The target is the Activator of Hsp90 ATPase homologue 1/2-like C-terminal domain-containing protein from Tessaracoccus.

Target sequence: MQTADPAADLTNLEVSLAVHKPLADVWSALMTPPGNEALLGTGGRLGSKGDDWRATDGSYGVTRSFHPMEQIRFSWHADGEAPRTVVDLRLSDQDGHTRLDLAQDRLPVDADLDALSSHWEDALTRLADLA

Starting antibody Fv, each chain numbered sequentially: VH: QVQLQESGPGLVAPSQSLSITCTVSGFSLTYFEVNWVRQPPGKGLEWLGMIYGDGETSYNSALKSRLSISKDNSKSQVFLKMNSLHTDDTARYYCARKVERYIFYWGQGTTLTVSS VL: DIVLTQSPASLSASVGETVTITCRASGNINDFLAWYQQKQGKSPQLLVYSASILADGVPSRFSGSGSGTQYSLKINSLQPEDFGSYYCQHYRGDTITFGGGTKLEIK

Backbone model:
């Protein structure tokens, strides 16, 4: 059995937010240009699967998958020298409201998880405020 | 300091297979992608393909049926394999890494000659 | 499937002249375009990215411009070290495409 484990040099984070708004409304807000920018930063646009995007803060990535009202997955780099990570945003209904669950994978083990968690918590809060 | 260095057989007969190794330092193959680019003598650059940190690959569609890119993260090595060689596969072969969307770090390249 | 067409394929100029090299894309590439310089026997080096941003250490006599499908590299007041080949390149998703190149020769 070949046993190379590349995950041994990797870590991840998860953040969540409860949004007291219906799932369809949160999804609709996310799909607007302001909703895309709430998630990705100013200038960020999800586009279609495979589309490149860039935010004015220097972050960039590629939209990887798109499942309406369920999931968006994209690659994410903090800047031009930063390694590629993968962000997975899931949306679910909780008693007529919305739960947002965001995971970021493939982080270097020395990544600043507190700063990155705050970054994504702020992004989700901006999205919730738009809805 | 990011460095990439190619090594290959130099001379190969037509119809045989090529294997070129890219040895990297100053960055982890777990985190970063590596690209392959070739340049025939006196001609332009041709992107061949890439391998991501997670092992996913993307290839030039014109060459896809003959190409395979693989790696060994623990040895810091990326491998380019090409089957069914023709004399017009004679070129300088580079491995390279991007900054953002643009190739920035280049190896010095290694020359492959396909000749009887 | 974007094709990049560079022109001219070759160009002769004297030191001190200003030259312009063009790169036309078969579809809108949204400024996802770079320019590279390659001197004889050397690896390519990045000059310009995002259509118009100079890479670190590149002399200000180089400039990139354009949008949509039409892009240009301009070299003001050519110096002896500027002779060589120039390539445009674009990136989309998982793929990279190079232009055919422009050879800049001393007159």
């Amino acid at each position: 059995m070949q046993t190379a484990d590349p995950a041994a040099d990797l870590t991840n984070l998860e953040v969540s937010l409860a949004v007291h708004k219906p799932l369809a409304d949160v999804w609709s807000a996310l799909m607007t240009p302001p909703g895309n920018e709430a998630l990705l930063g100013t200038g960020g646009r999800l586009g279609s699967k495979g589309d490149d995007w860039r935010a004015t803060d220097g972050s960039y990535g590629v939209t990887r998958s798109f499942h309406p009202m369920e999931q968006i997955r994209f690659s994410w780099h903090a800047d031009g020298e930063a390694p590629r990570t993968v962000v997975d945003l899931r949306l679910s209904d909780q008693d007529g409201h919305t739960r947002l669950d965001l995971a970021q994978d493939r982080l270097p083990v020395d990544a600043d998880l507190d700063a990155l968690s705050s970054h994504w918590e702020d992004a989700l809060t901006r999205l919730a405020d738009l809805a | 300091q990011v460095q990439l260095q190619e090594s290959g057989p130099g001379l190969v007969a037509p119809s045989q297979s090529l294997s070129i190794t890219c040895t990297v330092s100053g960055f982890s193959l777990t985190y970063f992608e590596v690209n392959w680019v070739r340049q025939p003598p006196g001609k332009g650059l041709e992107w061949l393909g890439m391998i991501y940190g997670d092992g996913e690959t993307s290839y030039n569609s014109a060459l896809k049926s003959r190409l395979s890119i693989s790696k060994d993260n623990s040895k810091s090595q990326v491998f380019l394999k090409m089957n069914s060689l023709h004399t017009d596969d004679t070129a300088r072969y580079y491995c390279a890494r991007k900054v953002e969307r643009y190739i920035f770090y280049w190896g010095q390249g290694t020359t492959l000659t396909v000749s009887s | 499937d974007i094709v990049l067409t560079q022109s001219p394929a070759s160009l002769s100029a004297s030191v001190g002249e200003t030259v312009t090299i063009t790169c036309r894309a078969s579809g809108n590439i949204n400024d996802f375009l770079a320019w590279y310089q390659q001197k004889q026997g050397k690896s390519p080096q990045l000059l310009v990215y995002s259509a118009s941003i100079l890479a670190d250490g590149v002399p200000s006599r180089f400039s990139g411009s354009g949008s949509g499908t039409q892009y240009s590299l301009k070299i003001n007041s050519l110096q002896p070290e500027d002779f060589g080949s120039y390539y445009c390149q674009h990136y989309r998703g998982d793929t990279i495409t190079f232009g055919g190149g422009t050879k800049l020769e001393i007159k």

All structures and binding effects here come from computation, not measurement.

The first mutant is heavy Y31I, in CDR-H1. The tyrosine hydrogen-bonds to the backbone of target D9 and rests against target L10, P83 and P108. Introduce Y31I and what you get is a large decline in predicted binding. No reliable binding mode emerges, plausibly because isoleucine, though hydrophobic, lacks the broad ring and the hydroxyl. The starting design remains the baseline.

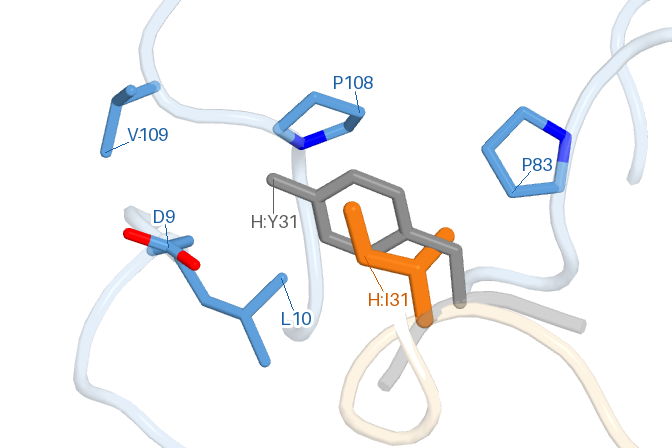
Heavy Y31I, with the old side chain gray, the new one orange, and target D9, L10, P83 and P108 blue. Only one of the repeated predictions is pictured each time, with dashes for its possible hydrogen bonds; only those that persist from model to model count as bonds in the text.

Heavy E100I changes a CDR-H3 glutamate that forms a salt bridge with target R54, while its backbone hydrogen-bonds to target Y60 and G80. E100I probably impairs binding severely, the prediction suggests. The complex cannot be modelled with confidence, and the lost charge pairing is a likely cause.

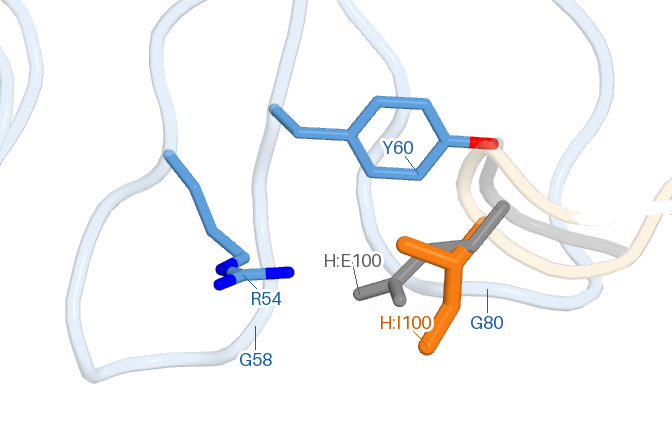
Heavy E100I with target R54, Y60 and G80.

Heavy V99T+Y102F alters a CDR-H3 valine lying against target G80 and E81, and a tyrosine with no consistent target contact. With this pair, the binder's predicted hold on the target loosens greatly. Its placement becomes uncertain, and this mutant alone cannot say which mutation is responsible.

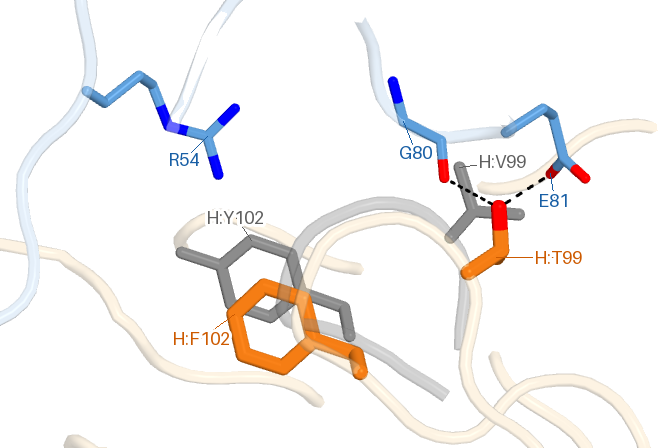
Heavy V99T+Y102F with target R54, G80 and E81.

Heavy R101L replaces a CDR-H3 arginine that pairs with target D52, hydrogen-bonds to the target W53 backbone and touches target Y60, while sitting near the like charge of target R54. With R101L, the modelled complex seems more loosely bound. Leucine still touches D52 and Y60, but relief from repulsion apparently does not repay the lost polar bonds.

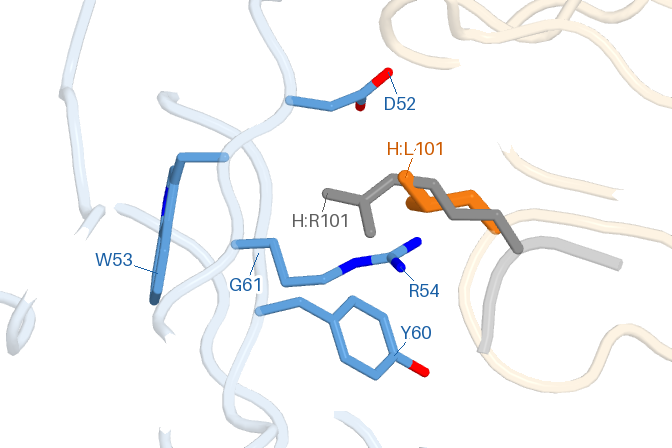
Heavy R101L with target D52, W53, R54 and Y60.

Heavy G53N adds a side chain in CDR-H2, where glycine just grazes target R106. Carrying G53N, the antibody is predicted to be a weaker binder than the baseline. Asparagine hydrogen-bonds to the target R84 backbone, and the binder shifts. Salt bridges form elsewhere, but heavy T30 loses target L10 and R106, and heavy Y31 loses its bond to target D9. Disturbing CDR-H1 may outweigh the gains.

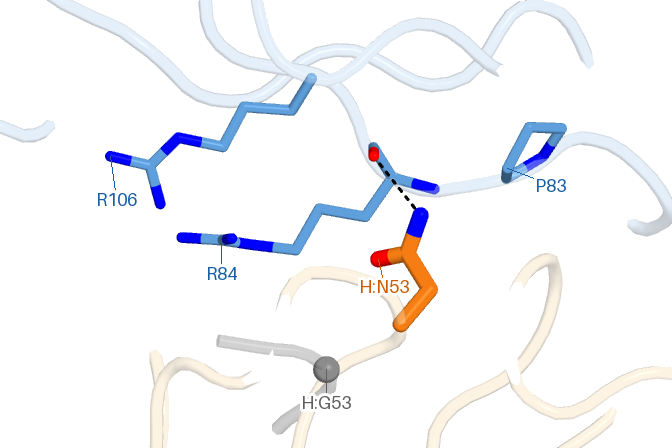
Heavy G53N with target P83, R84 and R106.

Heavy Y31E+V99A changes both the ring beside target L10, P83 and P108 and the valine beside target G80 and E81. Introduce the pair and what you get is a steep decline in computed binding, with no dependable pose. A charge among nonpolar residues and a shorter side chain in CDR-H3 could each contribute.

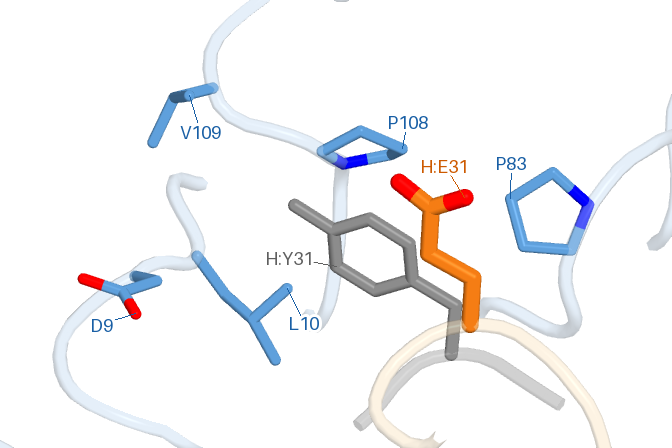
Heavy Y31E with target D9, L10, P83 and P108.

Light Y91V+G93E lies in CDR-L3, where the tyrosine touches target D52 and the glycine backbone hydrogen-bonds to it. The pair probably makes no real difference to binding, as modelled, and is not kept. Both new residues merely brush the target, while heavy R101 gains a hydrogen bond to the target G61 backbone, perhaps offsetting the losses.

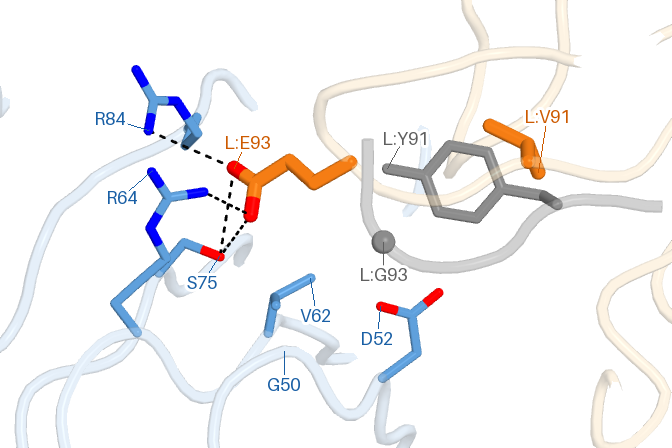
Light Y91V+G93E with target D52, V62 and R64.

Heavy Y31D+R101P replaces the tyrosine bonded to target D9 and the arginine paired with target D52. With these mutations, the predicted hold on the target loosens sharply, and no clear arrangement is found. Aspartate probably suits the tyrosine's nonpolar surroundings poorly, and proline may distort CDR-H3, but the effects cannot be separated.

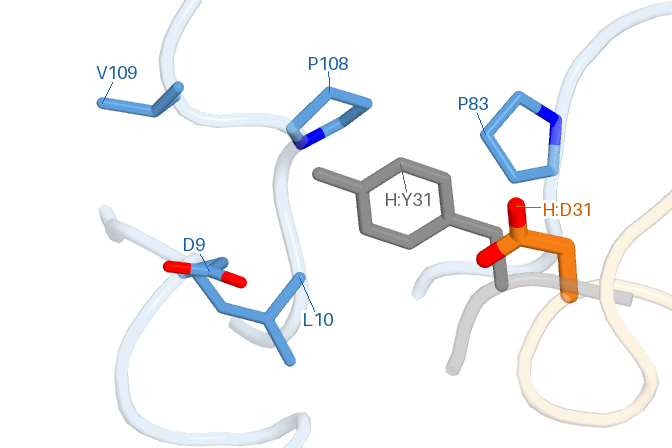
Heavy Y31D with target D9, L10, P83 and P108.

Heavy E100L returns to the glutamate that pairs with target R54. With E100L, the modelled complex seems far more loosely bound, and its geometry is unresolved. Leucine and isoleucine differ in branching yet fare alike, which points to the missing carboxylate.

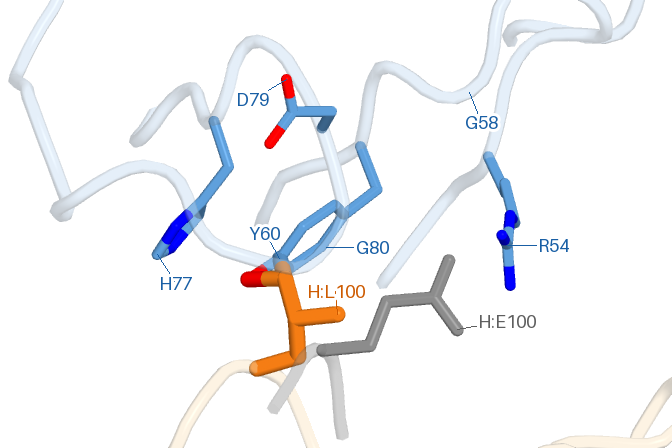
Heavy E100L with target R54, Y60 and G80.

Heavy T30S+Y31N changes the CDR-H1 tyrosine and its neighbor, which touches target P6 and L10 and bonds through its backbone to target R106. Carrying both, the antibody is expected to be a much weaker binder than the baseline. It cannot be placed reliably. Loss of the ring would fit the earlier results, though serine may share the blame.

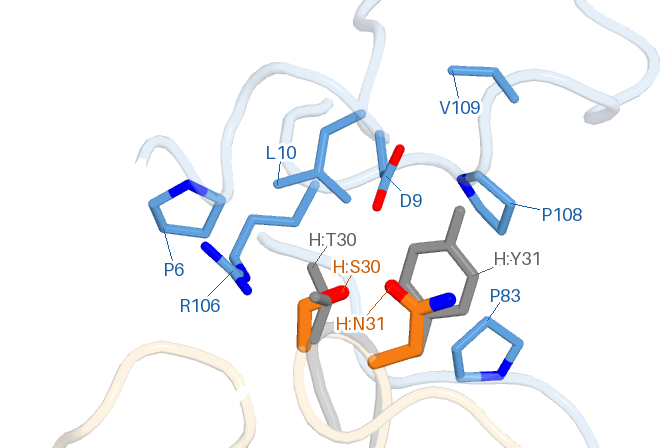
Heavy T30S+Y31N laid onto the baseline's pose, with target P6, D9, L10 and R106.

Heavy Y52W enlarges a CDR-H2 ring that lies against target R84. Introduce Y52W and what you get is an improvement in predicted binding. Tryptophan keeps that contact, and heavy E56 and light D94 gain salt bridges to R84, although light Y91 leaves target D52. The broader ring may hold the arginine where these acids can reach it. This mutant becomes the baseline.

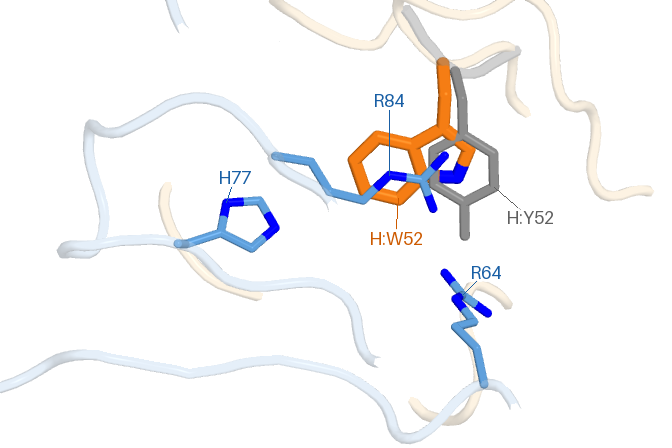
Heavy Y52W with target R64, H77 and R84.

Heavy F27L alters a CDR-H1 residue with no lasting target contact. F27L probably impairs binding, according to the computation. Leucine also stays clear of the target. Heavy G53 loses a backbone hydrogen bond to target R106, while heavy R97 and light R92 gain polar contacts. These changes do not clearly explain the result, but phenylalanine may support the loop from within.

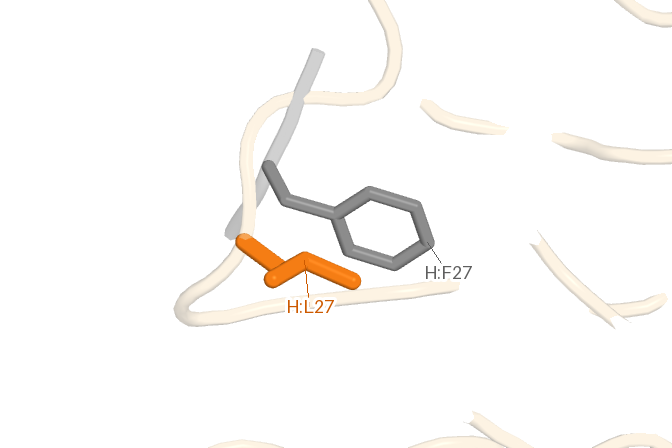
Heavy F27L, with no target residue close enough to draw.

Heavy Y31G removes the side chain that reaches target D9, L10, P83 and P108. With Y31G, the binder's predicted hold loosens drastically, leaving no trustworthy pose. The tryptophan in CDR-H2 apparently cannot make up for an empty site here.

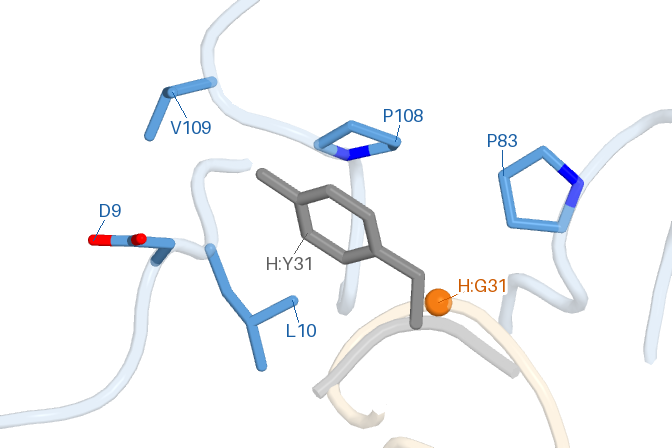
Heavy Y31G with target D9, L10, P83 and P108.

Heavy R101M + light G93S changes residues that both engage target D52, the arginine by a salt bridge and the glycine through its backbone. With this pair, the modelled complex seems more tightly bound. Methionine lies against target D52 and Y60. Serine keeps the backbone bond and adds a hydrogen bond to the target G50 backbone, and heavy W52 now reaches target H77.

Like the earlier leucine, methionine removes a positive charge near target R54, so that alone is an unlikely explanation. Its flexible chain may fit better, or serine may supply the gain, and neither is tested alone. Both mutations join heavy Y52W in the baseline.

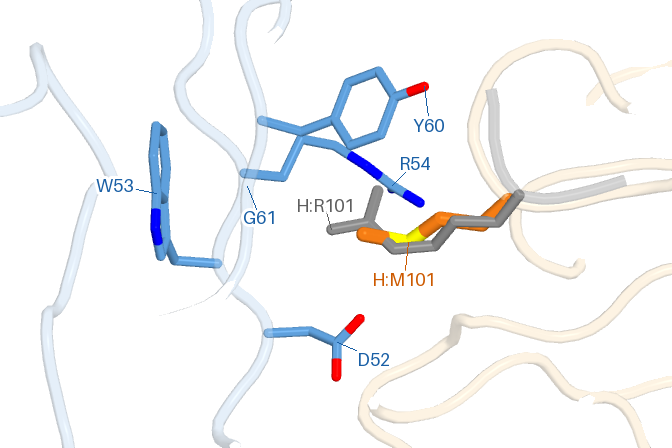
Heavy R101M with target D52, W53, R54 and Y60.

Heavy Y31I is now tried on this baseline, where the tyrosine still meets target D9, L10, P83 and P108. Carrying Y31I, the antibody is predicted to be a far weaker binder. Again no convincing pose appears, suggesting that the gains elsewhere have not made the tyrosine dispensable.

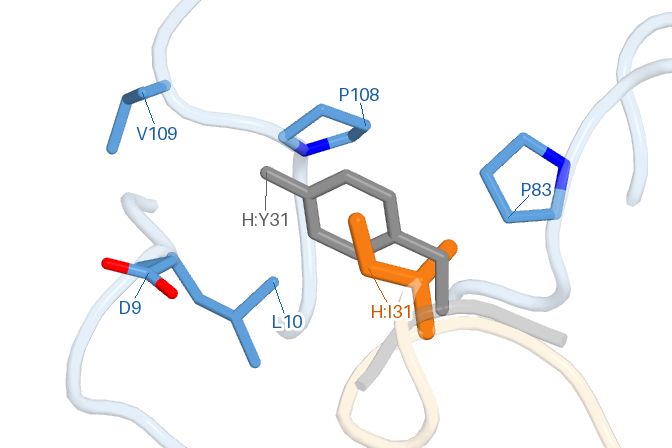
Heavy Y31I with target D9, L10, P83 and P108.

Heavy Y31I + light R92S combines that mutation with one at a CDR-L3 arginine that only skims target D52. Introduce both and what you get is a large decline in computed binding. The binding mode is uncertain. Y31I alone does similar harm, so little is learned about R92S except that it brings no rescue.

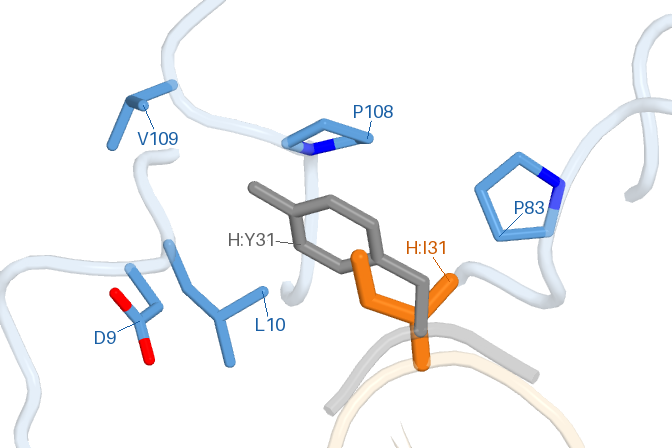
Heavy Y31I with target D9, L10, P83, P108 and V109.

Heavy V99T swaps a methyl for a hydroxyl on the valine beside target G80 and E81. V99T probably impairs binding greatly, as modelled. Threonine hydrogen-bonds to E81 and the G80 backbone, but heavy E100 loses its salt bridge to target R54. Heavy W52 also loses target H77, and heavy G53 its bond to target R106. Satisfying the hydroxyl may pull the interface out of register, which could also account for heavy V99T+Y102F.

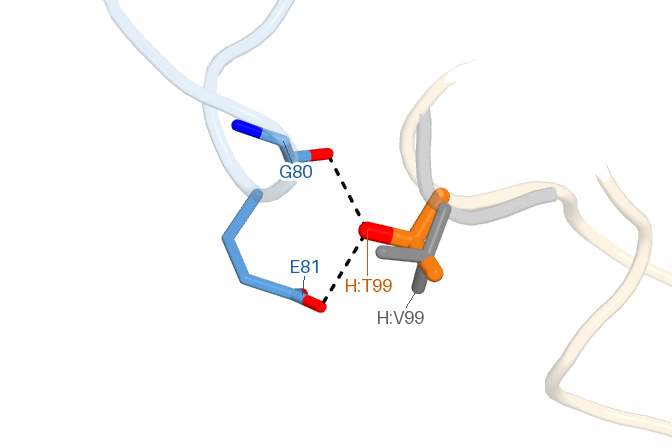
Heavy V99T with target G80 and E81.

The best design carries heavy Y52W+R101M and light G93S. It is predicted to bind far better than the starting antibody, with a confidently modelled interface.

Final sequence: VH: QVQLQESGPGLVAPSQSLSITCTVSGFSLTYFEVNWVRQPPGKGLEWLGMIWGDGETSYNSALKSRLSISKDNSKSQVFLKMNSLHTDDTARYYCARKVEMYIFYWGQGTTLTVSS VL: DIVLTQSPASLSASVGETVTITCRASGNINDFLAWYQQKQGKSPQLLVYSASILADGVPSRFSGSGSGTQYSLKINSLQPEDFGSYYCQHYRSDTITFGGGTKLEIK

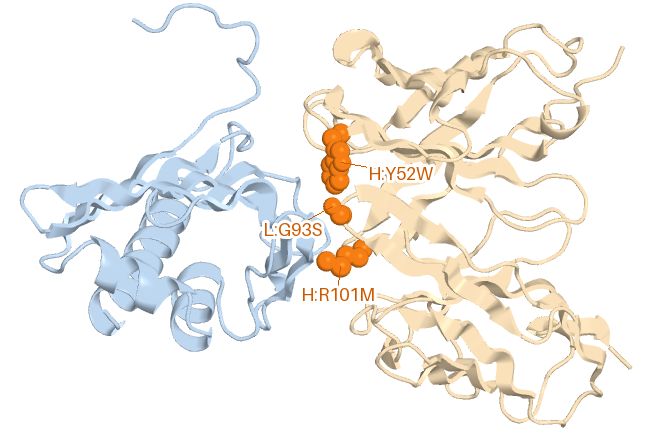
The whole final complex, with the target pale blue, the binder pale orange and the mutated side chains as orange spheres.

The predictions favor a binder anchored by its heavy chain. Keep tyrosine at heavy 31, with its ring against target L10, P83 and P108 and its hydroxyl toward target D9. Keep nonpolar valine at heavy 99 and acidic glutamate at heavy 100, facing target R54. Around target R84, they favor a large aromatic at heavy 52, accompanied by acids at heavy 54, heavy 56 and light 94. Near target D52, they favor flexible methionine at heavy 101 together with small, polar serine at light 93.

They argue against nonaromatic residues at heavy 31, aliphatic ones at heavy 100, threonine at heavy 99, asparagine at heavy 53, and leucine at heavy 27 or 101. On this target, judge any new hydrogen bond by whether the existing anchors survive it.